# Tuning a minibinder against phosphoribosyl-dephospho-CoA transferase

This site on phosphoribosyl-dephospho-CoA transferase from Bacillaceae poses a problem of mixed chemistry. One part offers hydrophobic side chains and exposed backbone along β-strands, while another sets arginines close to aspartates. A binder has to cover the nonpolar surface while accommodating both kinds of charge.

Target sequence: MEVNPHDLIRIKGYSYLITDAQEPEWVKVALTQAPYVVVRRAPMEKGHIPIGIRGQQRHERFAAFLPQDAVTEVITPEQLVTQKQWKQSSRYYQLPILQALDDIYEIFQLYDLVWGPVGSVGFELVSGIPTVKDASDLDIIVRLPHFPSIETARQLVAELTRIPIRMDVQLEIPAGAVSLLEYSQGSQLILLKSVCGPKLISHPYR

Starting minibinder, 78 residues: HNLSPADQKWYDELTKQFDDTYRSYVGDPDLFFTPAEVKLFRLQIYENLYEVLKGQMSPELQAAMLDKIDEIRAEVNQ

Computed backbone of the complex, before any changes:
């Protein structure tokens, strides 16, 4: 089964979680309310999928593994874009962060990008649980086969800056993820979020 | 170590920058890590820093950075 970081998985039940750590009580509550876990960027272990569980509080994050036979559905960030799922949310008219996805859609359509919302926005769109708060950032991934030119990255930043919402845009390449904003600045070292952990790499256009 | 004032300044800037990077990474609310992974990430950042920048460092700064890395590695192995 192929899954990517930030994909959401609907699970059969919380009893399928695999962990060596003491499972916090809030994990069972969260998965009873919404049976969705997040694919995290880590190696698979014994064919088990590395996943994370979100709780109601910002600090409530728990890493575990999921056996593949516990998967009932995989929902990708890009599927949410294909279906324009934010327009179907009962909170669409209440949340400027969801309305901003209309503007992002138009921009990314011009660049022919594969992208999708992740984090609290992605989770709310999939689960229906009101997860987005006033302080929430709009977290976006853009899937690319390789690093874009710095010029392209700066053009995207300029377009996105016109939208009055705090955004965190990550470029997902085969090696991992980098921040679009950090990449566009042309810094000598940039943070790559890899499957094996964080790496500081030389900027490819330096 | 007897670092020159310039080397001491650079050492302080680098260690601060990479500790800030580490804290930002492990504290990201959209990322999920085990305690074992968190223990390794600071070491990974420091080792990676040294490999990228060592050619620009004086021998004295190299030694100071390697001592720092050894300290962090010892913490991981406890």
């Amino acid at each position: 089964m192929e899954v990517n970081p930030h994909d959401l998985i609907r699970i059969k039940g919380y009893s399928y979680l695999i962990t060596d750590a003491q499972e916090p009580e809030w994990v069972k509550v969260a998965l009873t309310q919404a049976p969705y876990v997040v694919v995290r960027r880590a190696p698979m272990e014994k064919g088990h999928i590395p996943i994370g569980i979100r709780g109601q509080q910002r600090h409530e994050r728990f890493a575990a593994f999921l056996p593949q036979d516990a998967v009932t559905e995989v929902i990708t960030p890009e599927q949410l874009v294909t279906q324009k799922q934010w327009k179907q949310s009962s909170r669409y008219y209440q949340l400027p962060i969801l309305q901003a996805l209309d503007d992002i859609y138009e921009i990314f359509q011009l660049y022919d990008l594969v992208w999708g919302p992740v984090g609290s926005v992605g989770f709310e769109l999939v689960s229906g649980i009101p997860t987005v708060k006033d302080a929430s950032d709009l977290d976006i991934i853009v899937r690319l086969p390789h690093f874009p030119s710095i010029e392209t990255a700066r053009q995207l930043v300029a377009e996105l800056t016109r939208i009055p919402i705090r955004m965190d845009v990550q470029l997902e390449i085969p090696a991992g993820a980098v921040s679009l904003l950090e990449y566009s600045q042309g810094s000598q070292l940039i943070l790559l979020k890899s499957v094996c952990g964080p790496k500081l790499i030389s900027h490819p256009y330096r | 170590h007897n670092l020159s004032p310039a080397d001491q300044k650079w050492y302080d800037e680098l260690t601060k920058q990479f500790d800030d990077t580490y804290r930002s990474y492990v504290g990201d609310p959209d990322l999920f890590f085990t305690p074992a992974e968190v223990k390794l990430f600071r070491l990974q950042i420091y080792e990676n820093l040294y490999e990228v920048l060592k050619g620009q460092m004086s021998p004295e700064l190299q030694a100071a950075m390697l001592d720092k890395i050894d300290e962090i590695r010892a913490e991981v192995n406890q």

The binder meets the site with its first two helices and the loop between them. All structures here are computed, so every effect on binding is a prediction and not a measurement. Each trial alters the best design so far, called the baseline, and is compared with it.

## Trial 1: Q44→I and V52→I

Both changes lie in the binder's second helix. Q44 hydrogen-bonds to the backbone of target C196, and V52 rests against target L189.

The variant ranks worse, so the starting design remains the baseline. I52 still meets target L189, but I44 only grazes target C196 and P198, and the loop's backbone bonds to target R61 rearrange. Giving up a hydrogen bond at position 44 without firm packing in return may be the cost.

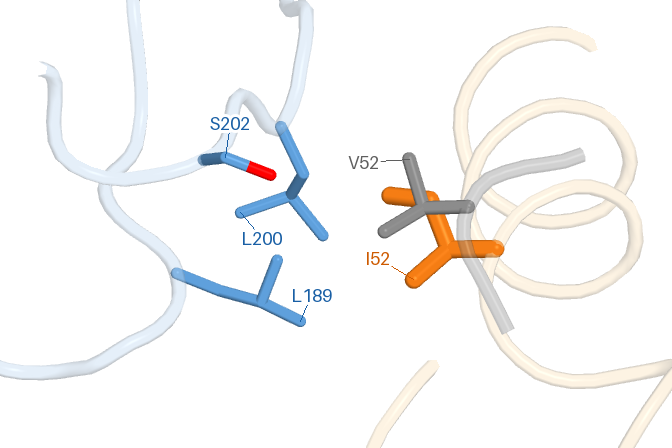
V52→I beside target L189, L200 and S202, with the old side chain gray, the new one orange and target residues blue. Dashes in these pictures mark polar contacts in a single prediction; the text counts only contacts that most of the models share.

## Trial 2: E37→N and V52→S

In the second helix, E37 forms a salt bridge with target R40, while V52 makes nonpolar contact with target L189.

This pair is predicted to be severely damaging and is dropped. The variant cannot be placed reliably on the target, so its contacts are unknown. Removing a charge pair and a hydrophobic contact together plausibly loosens the helix at two separate points.

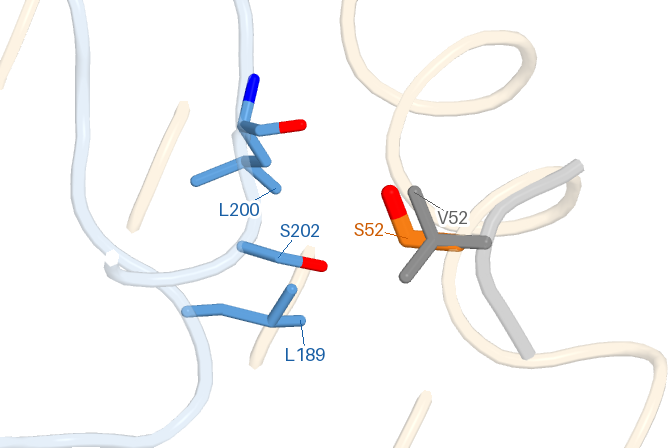
V52→S near target L189, L200 and S202, with the variant overlaid on the baseline's pose.

## Trial 3: F33→L and F41→A

Loop residue F33 only brushes target R40 and A63. F41, in the second helix, lies against target G197 and P198.

The changes are predicted to strengthen binding, and both enter the baseline. L33 remains peripheral, and A41 still reaches target P198. Elsewhere, binder Y25 gains contact with target L191, and binder D28 forms a salt bridge with target K193. Less bulk may let the binder settle more favorably, although neither change can be credited alone.

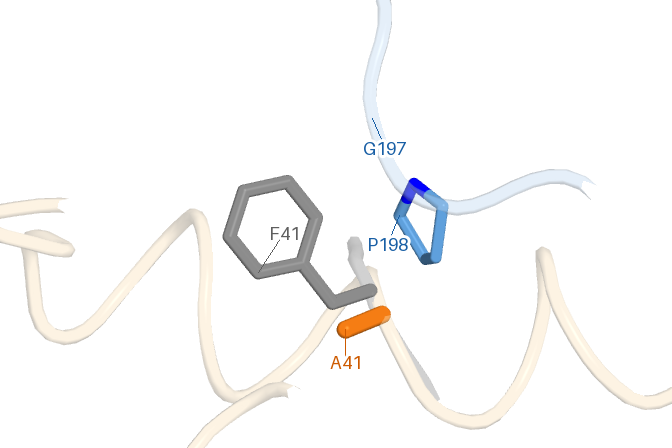
F41→A opposite target G197 and P198.

## Trial 4: Q44→N and I45→M

These neighbors in the second helix both contact target P198, and Q44 also bonds to the backbone of target C196.

The result ranks far worse and is discarded. N44 keeps the hydrogen bond but leaves target P198, while M45 touches target P198 and L200. Binder Y25 and L53 lose their contacts with target L191 and L189, respectively. A shorter amide beside a longer hydrophobic chain may shift the helix and disturb packing farther away.

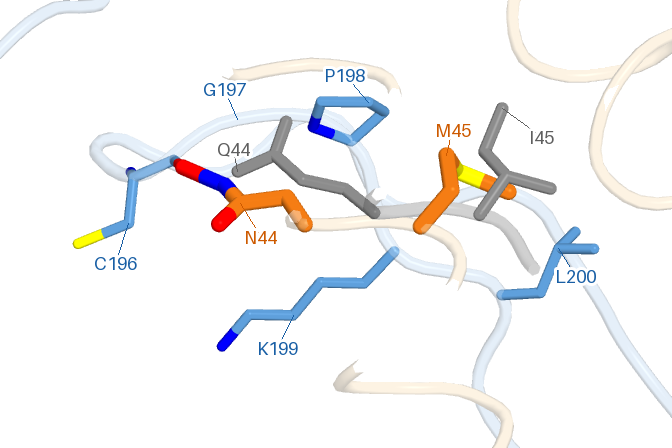
Q44→N and I45→M along target residues C196 to L200.

## Trial 5: I45→W and V52→M

Two hydrophobic residues of the second helix grow larger. I45 sits on target P198, and V52 on target L189.

Binding is predicted to weaken greatly, and the baseline stands. W45 spreads across target L191, P198, K199 and L200, while M52 makes only glancing contacts. Binder T21 and Y25 both lose target L191. The indole probably takes up room that the first helix needs, so one residue's extra contacts can come at its neighbors' expense.

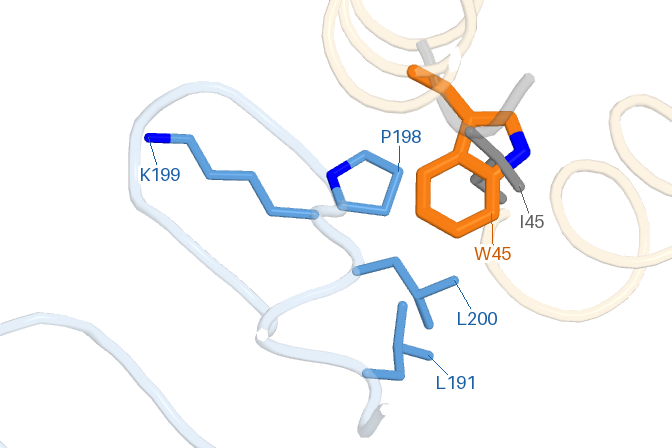
I45→W among target L191, P198, K199 and L200.

## Trial 6: F32→I and E37→D

Loop residue F32 nestles among target V38, R40, G52, I53, R54 and R61, with a backbone hydrogen bond to R40. Binder E37 pairs with that same arginine.

This variant ranks far worse and is not kept. D37 preserves the salt bridge and I32 the backbone bond, but I32 trades target V38, I53 and R54 for F62 and A63. Binder D28 and D30 also approach the like charge of target D168. A branched chain probably fills this pocket less well than a flat ring, though the shorter acid may contribute.

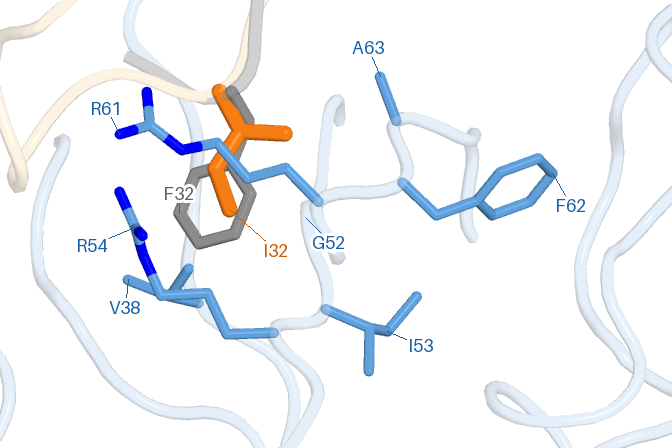
F32→I with target V38, G52, I53, R54, R61, F62 and A63.

## Trial 7: D30→N and N48→S

Loop residue D30 forms a salt bridge with target R54 but lies near the negative target D139. In the current baseline, N48 of the second helix bonds to the backbone of target P198 and touches target K199.

The pair is predicted to be advantageous and is carried forward. N30 gives up the salt bridge and hydrogen-bonds to target D139. S48 contacts target K199 and L200, bonding to the latter's backbone, and binder F18 gains target L189 and L200. Replacing repulsion with a hydrogen bond may outweigh the lost ion pair, and the compact serine may also allow a closer approach.

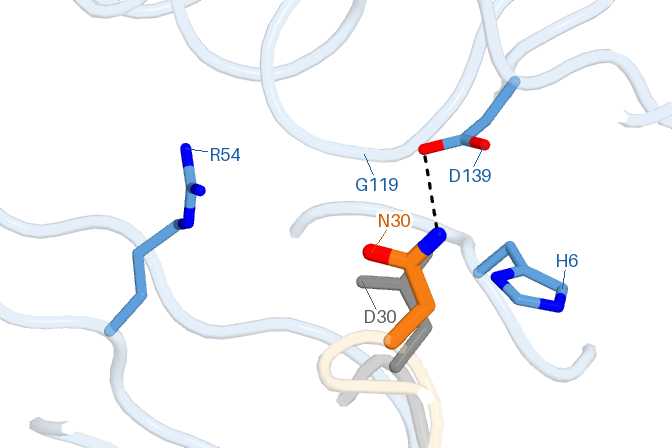
D30→N near target H6, R54, G119 and D139.

## Trial 8: F32→Y and L49→A

F32 occupies the pocket lined by target V38, R40, G52, I53, R54 and R61. L49, in the second helix, merely skims target L189 and L200.

The variant ranks better and becomes the baseline. Y32 reproduces the phenylalanine's contacts, with no new hydrogen bond to the target. Binder A49 and T21 now both rest on target L200, although binder F18 loses target L189 and S48 packs less. Trimming position 49 may help the helices fit around target L200, but the two changes are not tested separately.

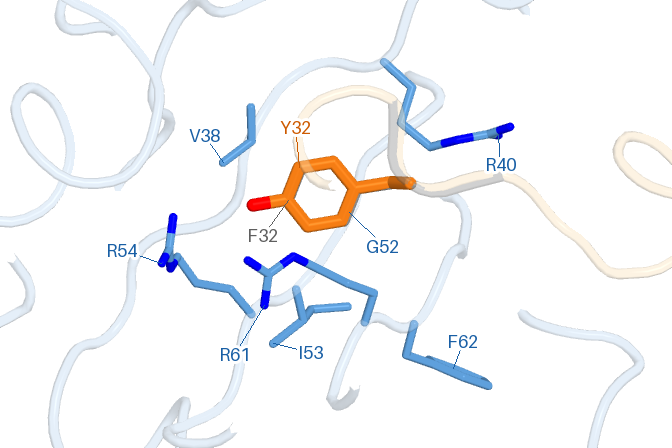
F32→Y amid target V38, R40, G52, I53, R54, R61 and F62.

## Trial 9: P29→L and L33→M

Both positions belong to the loop. P29 makes a backbone hydrogen bond to target R61, and L33 scarcely reaches target R40.

The changes are predicted to be tolerated, with no gain, so the baseline stays. L29 keeps the bond and adds packing against target R58 and R61, while M33 remains marginal. These side chains may be too exposed for extra nonpolar contact to matter.

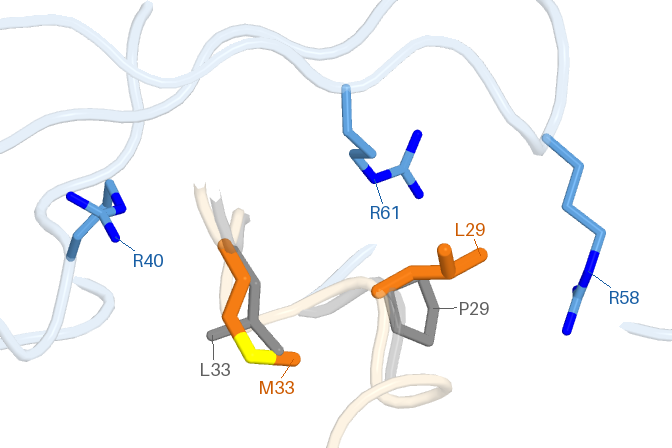
P29→L and L33→M beside target R40, R58 and R61.

## Trial 10: L31→E and Y32→F

In the loop, L31 leans on target K193, and Y32 fills the pocket around target I53 and R54.

The ranking is about the same, and neither change is retained. E31 forms a salt bridge with target K193 and a backbone bond to target R61, while F32 keeps the pocket contacts. The new ion pair may only repay the lost packing and the cost of drawing a charge out of water.

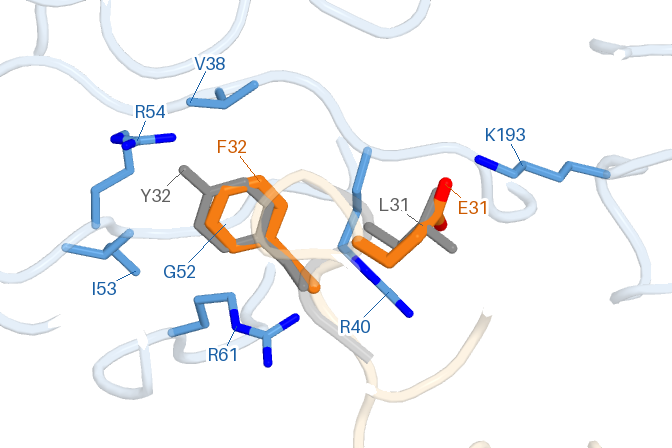
L31→E and Y32→F with target V38, R40, G52, I53, R54, R61 and K193.

## Trial 11: V52→L and Q56→D

Toward the end of the second helix, V52 now touches target L189, I201 and S202, and Q56 hydrogen-bonds to target Q188.

Predicted binding is essentially unchanged, as is the baseline. L52 holds target L189 and I201, whereas D56 finds no lasting partner. Leucine seems to preserve the useful hydrophobic contact, and the outlying hydrogen bond appears dispensable.

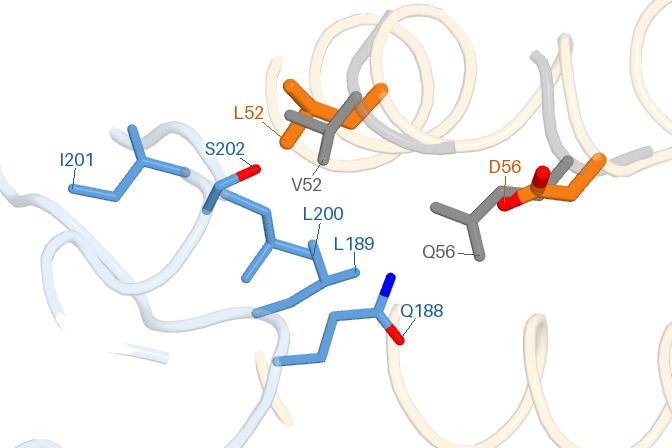
V52→L and Q56→D near target Q188, L189, L200, I201 and S202.

## Trial 12: T21→Y and Q44→W

T21, in the first helix, contacts target L191 and L200. Q44 bonds to the backbone of target C196 and lies against target P198.

Both rings together are predicted to be tolerated, but they are not adopted. Y21 keeps the threonine's contacts and adds hydrogen bonds to target E182 and the backbone of target L189. W44 loses its hydrogen bond but covers target G197 and P198. Gains and losses may cancel, or each change may matter little.

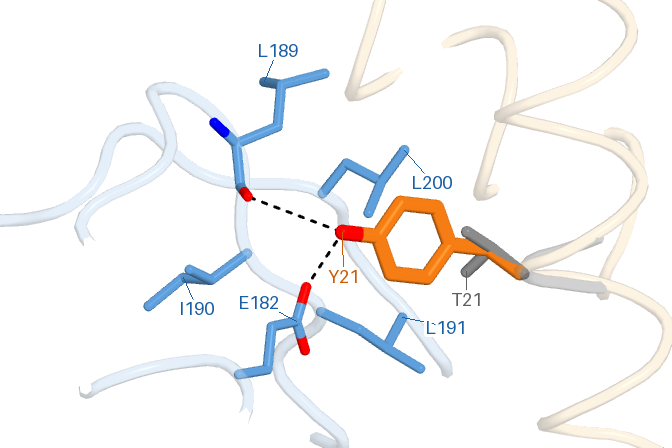
T21→Y beside target E182, L189, I190, L191 and L200.

## Trial 13: Y32→F and L66→Q

Y32 sits in its pocket among the target's arginines, while L66, in the third helix, has no consistent contact with the target.

This variant ranks level with the baseline, which is kept. F32 makes the same contacts as tyrosine, and Q66 stays off the interface. The ring therefore seems to matter more than its hydroxyl.

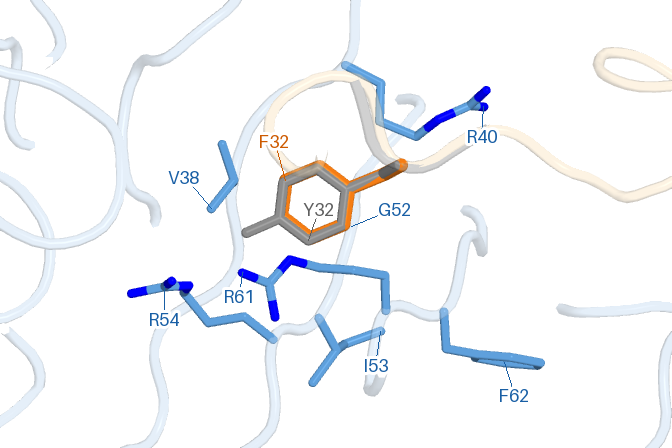
Y32→F among target V38, R40, G52, I53, R54, R61 and F62.

## Trial 14: Y32→F and Y50→F

Two binder tyrosines lose their hydroxyls. Y32 occupies the pocket, and Y50, in the second helix, makes no stable target contact.

No appreciable change in binding is predicted, and the baseline carries on. F32 again fills the pocket, and F50 remains unengaged. The repeated tolerance of phenylalanine suggests, without proving, that L49→A supplies the improvement in trial 8.

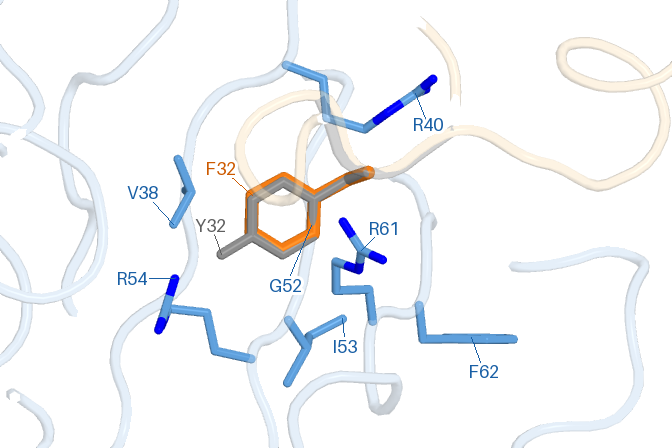
Y32→F surrounded by target V38, R40, G52, I53, R54, R61 and F62.

## Trial 15: T34→Y and L53→S

Loop residue T34 lightly touches target R40 and A63. L53, in the second helix, rests on target L189.

The pair ranks about the same and is left out. Y34 lies against target R40, A63 and F65, while S53 largely withdraws from target L189 and binder V52 loses target I201. New packing in the loop may offset what the helix gives up.

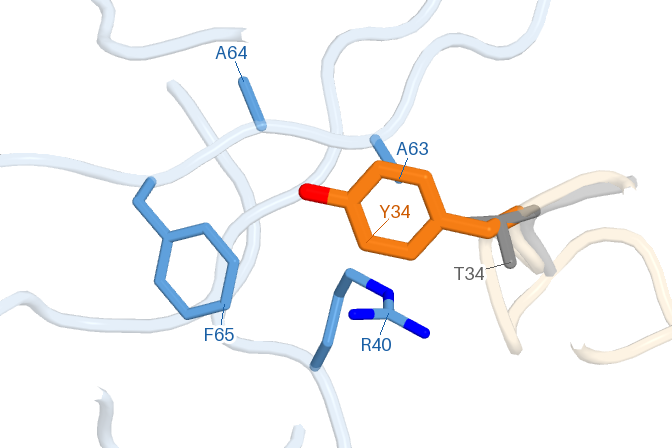
T34→Y next to target R40, A63, A64 and F65.

## The best design

The overall best is the design from trial 8: HNLSPADQKWYDELTKQFDDTYRSYVGDPNLYLTPAEVKLARLQIYESAYEVLKGQMSPELQAAMLDKIDEIRAEVNQ

It carries D30→N, F32→Y, F33→L, F41→A, N48→S and L49→A. It ranks far better than the start, and its interface is predicted with confidence.

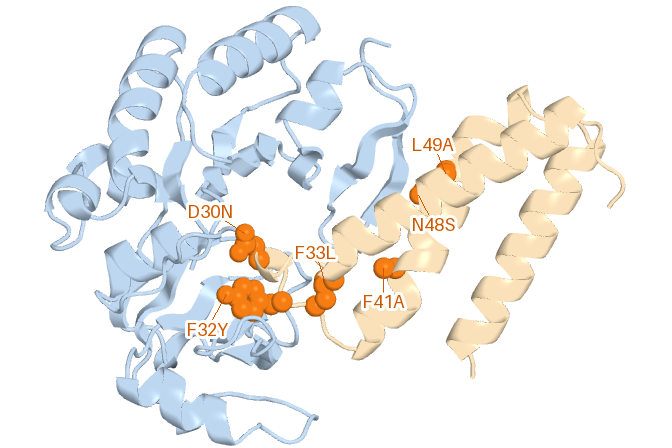
The final complex, with the target pale blue, the binder pale orange and side chains that differ from the start as orange spheres.

## What this target wants from a binder

In the binder's loop, the predictions favor an aromatic ring, F or Y, at position 32, in the pocket formed by target V38, R40, G52, I53, R54 and R61. They also favor a design with a neutral amide at position 30, beside target D139. An acid at position 37 pairs with target R40, and glutamate is the best-supported choice.

Along the target's strands, the favored arrangement has small binder residues at 41, 48 and 49, with S48 bonding to the backbone of target L200. Isoleucine at 45 and valine or leucine at 52 cover the hydrophobic patch of target L189, P198 and L200. Binder F18, T21 and Y25 extend that cover from the first helix, and Q44 reaches the backbone of target C196.

The predictions argue against enlarging position 45, replacing the ring at 32 with a branched chain, or removing the charge at 37 together with the hydrophobic group at 52. Because the changes come in pairs, these assignments are inferences. Extra contacts at the rim bring no clear predicted gain, whereas side chains that leave both helices room to meet the target are favored.